Client: The target is a DUF4177 domain-containing protein from Streptomycetaceae: MTWEQDHAVYRVYFWDTASNQSHEYQVSEADVDEVLDWTRREAESQGWTYTVYAQVSDEGRPGLVRLCGVMGDPFAA

The starting nanobody, numbered sequentially, is: EVQLVESGGGLVQPGGSLTLSCAASGSNFVIILMAWYRQAPGKKRELVAGIRNDGSTFYMDSVKGRFTISRDNAKNSVYLQMNSLRAEDTAVYYCTAEFRNIRSGMHVRYWGQGTLVTVSS

Structure prediction before any mutation:
């Protein structure tokens, strides 16, 4: 038995290493190609790196699946 | 591109007042909702107040009558007027906005970096 969700919820982080800031977005109501296009355009225009996750639930446990971008949080100690 | 810029935090004595500001910008997006959340050390982030694009407002119970949210649509800005401040109001205050892309309908919810409010004698 499988289930389907028409629009996933995404978590997008932009990493601004020049100012030591990160920018967190929750993105929804879009297909992944639109989310990635938006992410790449924003990152390129600002000179940022990024990470894109899909938000998932595994037996009620919240999780993130990294779809692309930098692995890990570059500002984590 | 979407951005939120918060300002107005600081140190204030109990009973005092502060005004927080949040300016939003974003080409190709419509702002649907702007709100303030706060987070004190060791506590969960909690909604404080919000304002929708139709002007309707909402507040958490503990701040009603003391805090007022308002919006300047010409500047895409919201303000949180905080009066009769108490020690329990000490927290980092975050502005958040929900944007909808005018062409695709994609929703983007963004969180500000936060501004510290300390209420202490």
């Amino acid at each position: 038995m499988t289930w389907e969700q028409d629009h996933a919820v995404y978590r997008v982080y932009f990493w601004d290493t020049a100012s030591n800031q990160s920018h967190e977005y929750q993105v929804s109501e879009a297909d992944v190609d639109e989310v990635l296009d938006w992410t790449r355009r924003e990152a390129e225009s600002q000179g940022w790196t990024y990470t894109v996750y899909a938000q998932v639930s595994d037996e009620g446990r919240p999780g993130l699946v990294r779809l692309c971008g930098v692995m890990g949080d570059p500002f984590a100690a | 591109e979407v951005q939120l810029v918060e300002s107005g935090g600081g140190l204030v004595q109990p009973g005092g007042s502060l005004t927080l500001s949040c300016a939003a910008s974003g080409s190709n997006f419509v702002i649907i909702l702007m709100a303030w959340y706060r987070q004190a050390p060791g506590k969960k982030r909690e909604l404080v107040a919000g304002i929708r694009n139709d002007g309707s407002t909402f507040y958490m119970d503990s701040v009603k009558g003391r805090f007022t949210i308002s919006r300047d649509n010409a500047k895409n800005s919201v303000y949180l007027q905080m009066n009769s401040l108490r020690a329990e109001d000490t927290a980092v205050y975050y502005c958040t906005a929900e944007f909808r892309n005018i062409r695709s309908g994609m929703h983007v919810r963004y969180w500000g970096q936060g501004t510290l409010v300390t209420v202490s004698s």

Consultant: Every structure and binding effect here is computed, not measured.

Client: Predict the consequence for target engagement of these binder changes: F to V at position 29, H to V at 107, V to Y at 108 and Y to D at 110.

Consultant: Probably far weaker engagement, with no reliable pose. In the binder's CDR3 loop, V108 originally rests against target Y25, V27 and W38, and Y110 against target H23 and Y25. Tyrosine may crowd the first site, while aspartate removes a ring from the second.

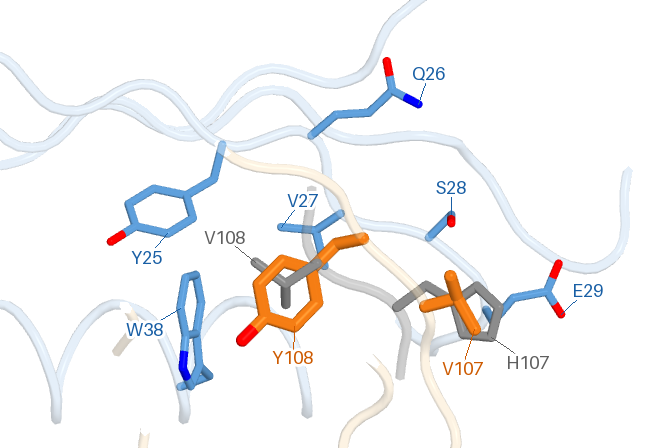
V108Y and H107V overlaid on the starting pose near target Y25, E29 and W38, with old side chains gray, new ones orange and target residues blue. Dashes in these pictures mark polar contacts in a single prediction; a bond that most other predictions lack is treated as absent in the text.

Client: Say what H to W at position 107, V to L at 108 and Y to D at 110 do to the interaction.

Consultant: They loosen it greatly in the prediction, leaving no trustworthy pose. Both mutants so far replace Y110, which also hydrogen-bonds to target H23, so aspartate there is a suspect, though never tested alone.

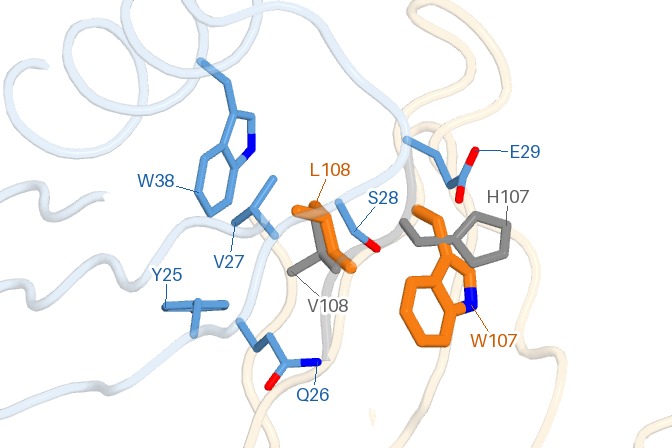
V108L and H107W overlaid on the starting pose near target Y25, E29 and W38.

Client: Should I expect N to R at position 101, H to K at 107 and R to Q at 109 to leave binding intact, or alter it?

Consultant: Expect it to improve, making this the current lead. R101 forms a salt bridge with target E34, where asparagine had no lasting contact. K107 and the unchanged R100 gain bridges to target E29. Positions 107 and 109 keep their backbone hydrogen bonds to target S28 and Q26. Better charge pairing plausibly explains the gain.

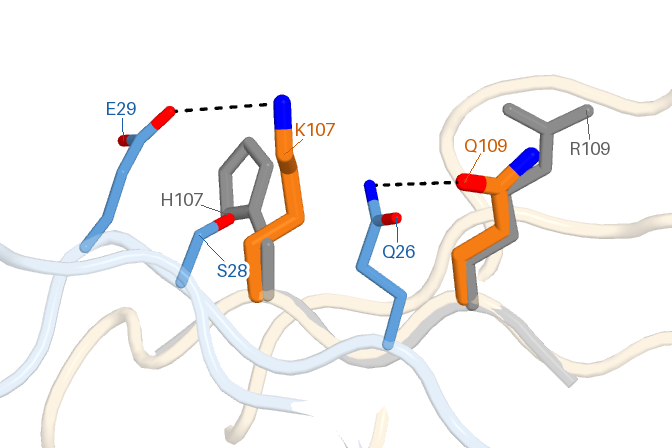
H107K and R109Q beside target Q26, S28 and E29.

Client: Would R to N at position 101, K to Y at 107 and Q to L at 109 likely compromise the binder's hold?

Consultant: Yes, severely, with no dependable pose predicted. Neutral side chains cannot keep the salt bridges from R101 to target E34 and K107 to target E29, which may account for part of the loss.

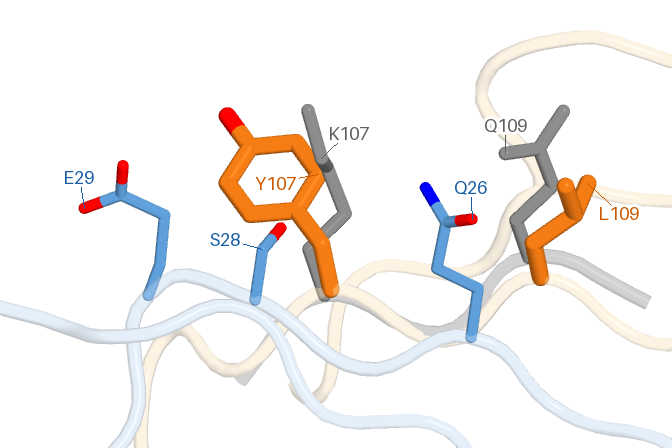
K107Y and Q109L beside target Q26, S28 and E29.

Client: Does the mutant with R to H at position 100, M to H at 106 and K to N at 107 hold on as well as the current lead?

Consultant: No, its predicted hold is far poorer and its placement uncertain. M106 normally nestles among target V27, A30, E34, V35 and W38, where a rigid, polar histidine may fit badly. Both salt-bridge partners of target E29 also go.

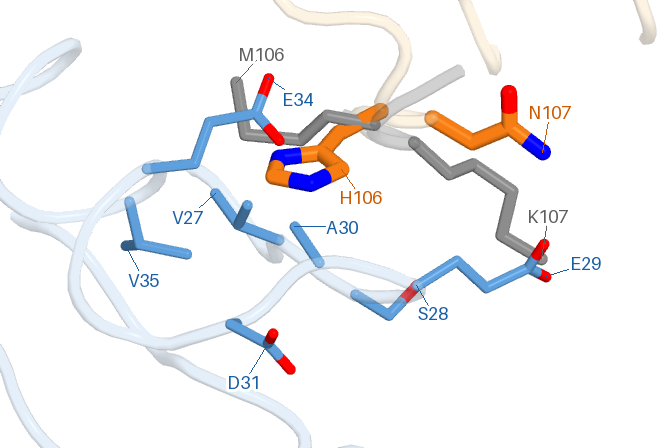
M106H and K107N overlaid on the lead's pose near target V27, E29 and V35.

Client: Predict the consequence of R to N at position 100, G to H at 105, K to Y at 107 and Q to T at 109.

Consultant: Weaker engagement is predicted. The backbone bonds survive, and H105 only grazes target E29, as glycine did. Both salt bridges to that glutamate vanish, apparently outweighing new contacts from binder R45 and W111 to target E24.

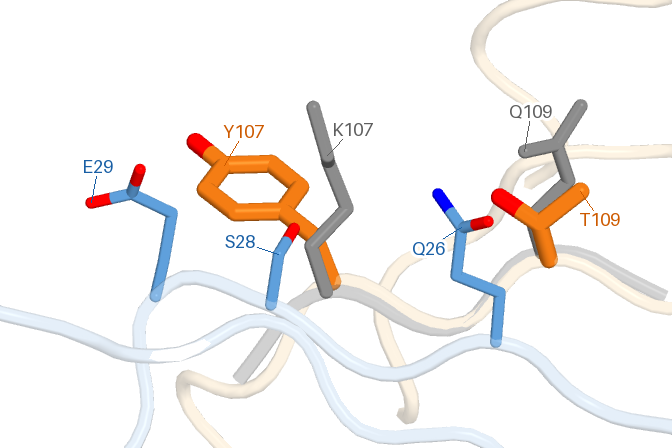
K107Y and Q109T beside target Q26, S28 and E29.

Client: Say what R to A at position 100, R to Q at 101, K to N at 107 and V to I at 108 do to the interaction.

Consultant: They loosen the modelled interaction. I108 reaches target W38, which valine misses in the current lead, but the salt bridges to target E29 and E34 disappear. The extra packing seems insufficient compensation.

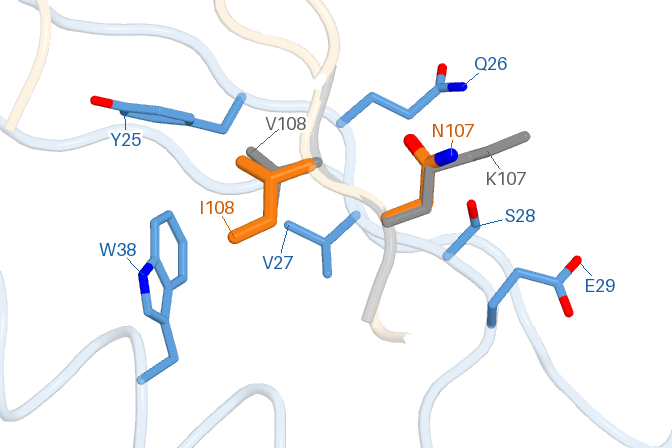
K107N and V108I beside target Y25, E29 and W38.

Client: Should I expect D to E at position 54, G to S at 105 and V to L at 108 to leave binding intact?

Consultant: Expect stronger binding; this becomes the current lead. L108 keeps target Y25 and V27 and adds W38, perhaps filling that hydrophobic patch better. E54 makes no stable contact, and S105 only brushes target E29 and E34. Binder E1 and F99 also settle against target Y25, and binder R45 pairs with target E24, so leucine cannot take sole credit.

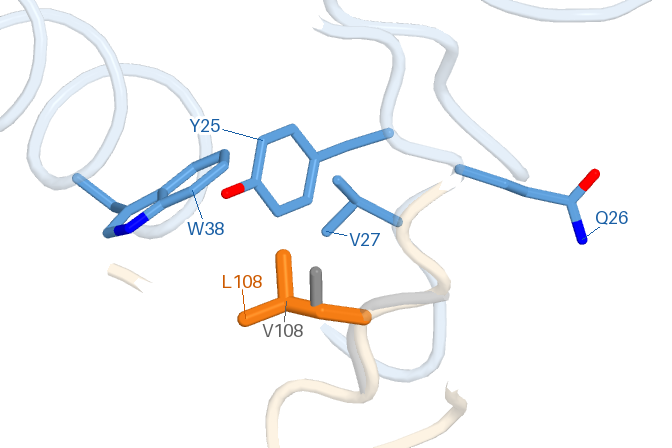
V108L beside target Y25, V27 and W38.

Client: Would M to R at position 106, K to T at 107, L to W at 108 and Q to R at 109 likely compromise the hold?

Consultant: Yes, the predicted hold is far weaker, without a credible pose. Arginine brings charge to methionine's largely nonpolar site, tryptophan may overfill leucine's, and threonine gives up a salt bridge to target E29.

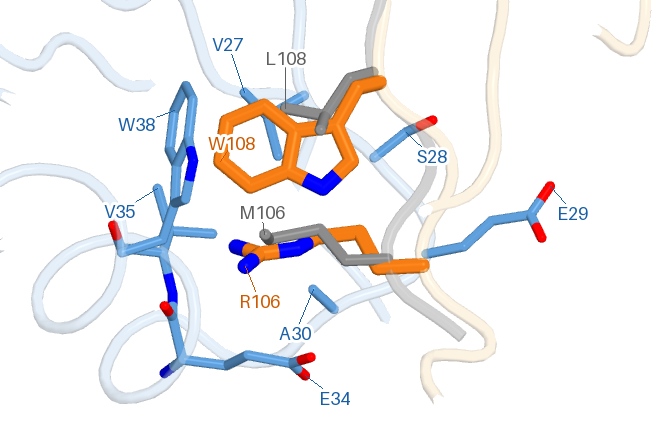
M106R and L108W overlaid on the lead's pose near target V27, V35 and W38.

Client: With F to Y at position 99, R to L at 100 and L to T at 108, does the binder hold on as well as before?

Consultant: No, it is predicted to hold far less well, with no clear placement. R100's bridge to target E29 is removed, and hydroxyls arrive where F99 and L108 lay against target Y25, possibly spoiling the hydrophobic fit.

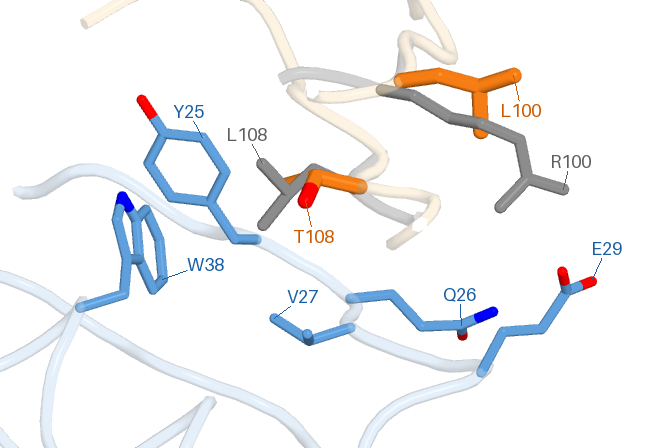
L108T and R100L overlaid on the lead's pose near target Y25, E29 and W38.

Client: Predict the consequence of S to H at position 104, K to N at 107, L to W at 108 and Y to N at 110.

Consultant: Much weaker engagement is expected, and no convincing pose emerges. The mutant replaces S104, which hydrogen-bonds to target E34, along with K107's charge and Y110's ring, and again puts bulk at 108. Any of these could contribute.

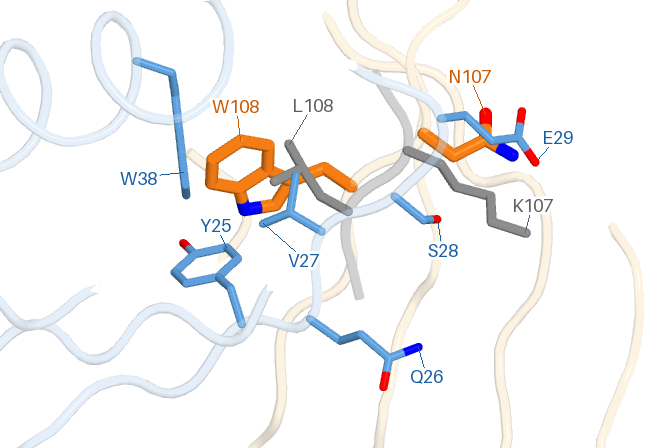
L108W and K107N overlaid on the lead's pose near target Y25, E29 and W38.

Client: Say what R to M at position 101, Q to Y at 109 and Y to R at 110 do to the interaction.

Consultant: They loosen it in the prediction. R101 lies against target W38 in the current lead, whereas methionine hardly reaches it. Y109 adds packing against target Q26. R110 still meets target H23 and Y25, but its hydrogen bond moves from H23 to the backbone of target E24. Binder R45, W111 and Q113 lose polar contacts, which may outweigh the additions.

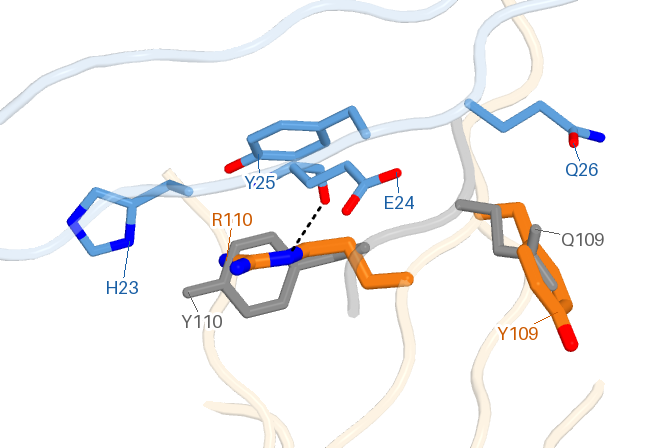
Y110R and Q109Y beside target H23, E24, Y25 and Q26.

Client: Should I expect R to S at position 101, S to Y at 105 and L to V at 108 to leave binding intact?

Consultant: Expect it to worsen sharply. V108 keeps leucine's partners, but S101 loses target W38 and Y105 loses serine's light contacts. Binder E1 and F99 leave target Y25, while binder R103 approaches target R41, possibly adding repulsion.

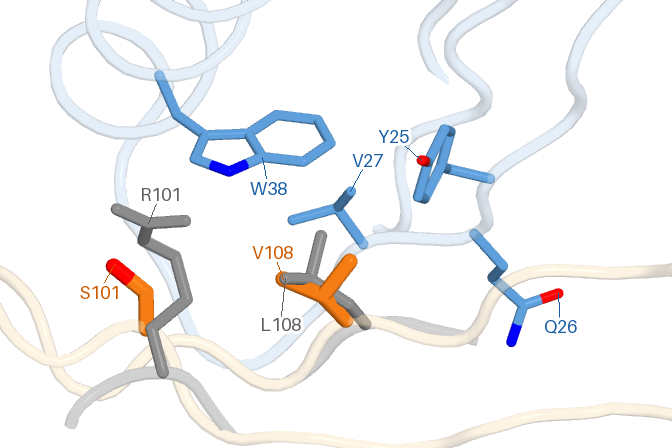
L108V and R101S with target Y25, V27 and W38.

Client: Would I to P at position 31, I to L at 32, L to I at 33 and R to G at 103 likely compromise the hold?

Consultant: Unlikely; the predicted hold tightens, and this becomes the current lead. None of these positions steadily touches the target before or after, so their own contacts do not explain it. The effect may be indirect: binder R101 now bridges to target E34 and D37, and binder E1 leaves the like-charged target E42, though it gives up a hydrogen bond there.

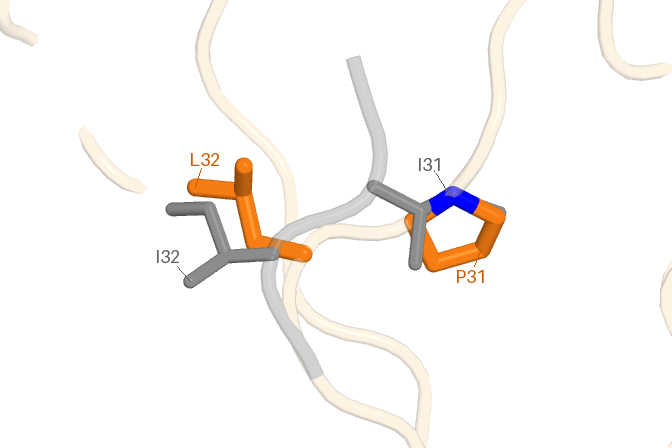
I31P and I32L, with no target residue near enough to draw.

Client: With R to F at position 100, S to G at 105 and M to L at 106, does the binder hold on as well as before?

Consultant: No, the computed hold is far worse and the pose unresolved. The changes remove R100's salt bridge to target E29 and replace S105, which now hydrogen-bonds to that residue's backbone. Branched leucine may also fit less well than flexible methionine.

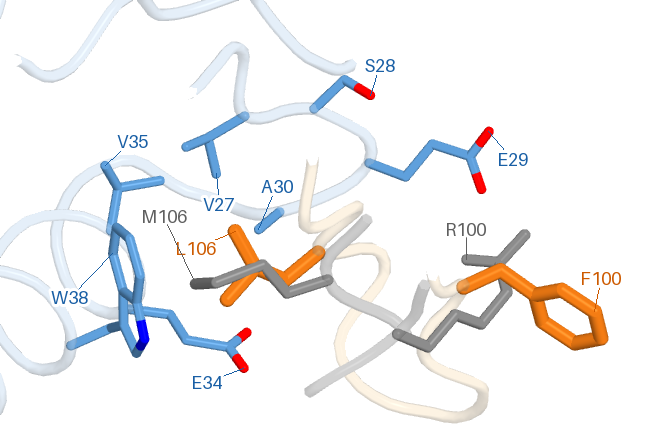
M106L and R100F overlaid on the lead's pose near target E29, V35 and W38.

Client: Predict the consequence of N to G at position 28, T to I at 57 and Q to H at 109.

Consultant: Predicted engagement is weaker. Binder positions 28 and 57 have no stable contact either way, and H109 keeps the backbone bond to target Q26. Binder E1 again nears target E42, but the contacts offer no clear explanation.

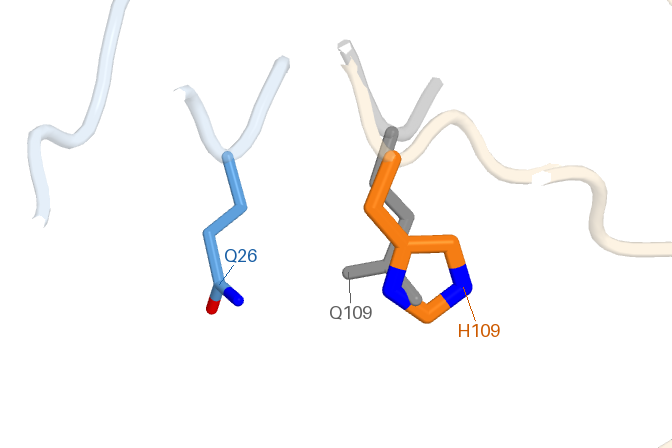
Q109H beside target Q26.

Client: Which design is best overall?

Consultant: The current lead, predicted to bind far better than the start, with a confidently modelled interface. It carries forward P31, L32, I33, E54, R101, G103, S105, K107, L108 and Q109: EVQLVESGGGLVQPGGSLTLSCAASGSNFVPLIMAWYRQAPGKKRELVAGIRNEGSTFYMDSVKGRFTISRDNAKNSVYLQMNSLRAEDTAVYYCTAEFRRIGSSMKLQYWGQGTLVTVSS

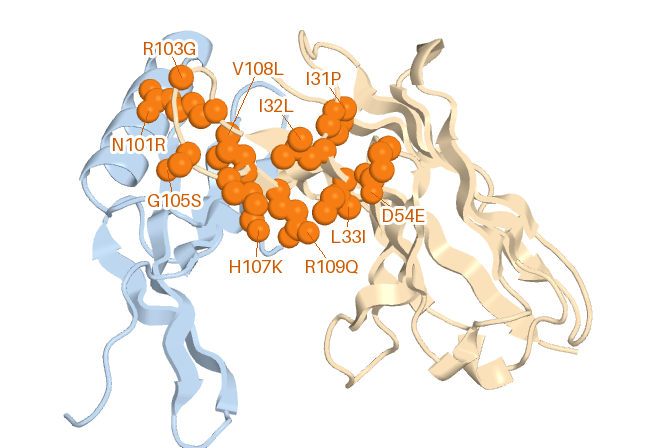
The final complex, with the target pale blue, the binder pale orange and side chains that differ from the start as orange spheres.

Client: What does this target want from a binder?

Consultant: The predictions favor a CDR3 that pairs its backbone with a target strand, binder 107 with S28 and 109 with Q26, extended by framework W111 with target E24. They favor flexible, nonpolar M106 and L108 between that strand and the helix bearing target W38, and Y110 against target H23 and Y25. Around this core, positive side chains suit the acidic surface: R100 and K107 for target E29, and R101 for target E34 and D37. Small serines at 104 and 105 add hydrogen bonds.

Because the changes always come in groups, rules for single positions are inferences. With that limit, the predictions argue against neutralizing those positive charges, replacing M106 or Y110, or putting a large aromatic or a polar side chain at 108.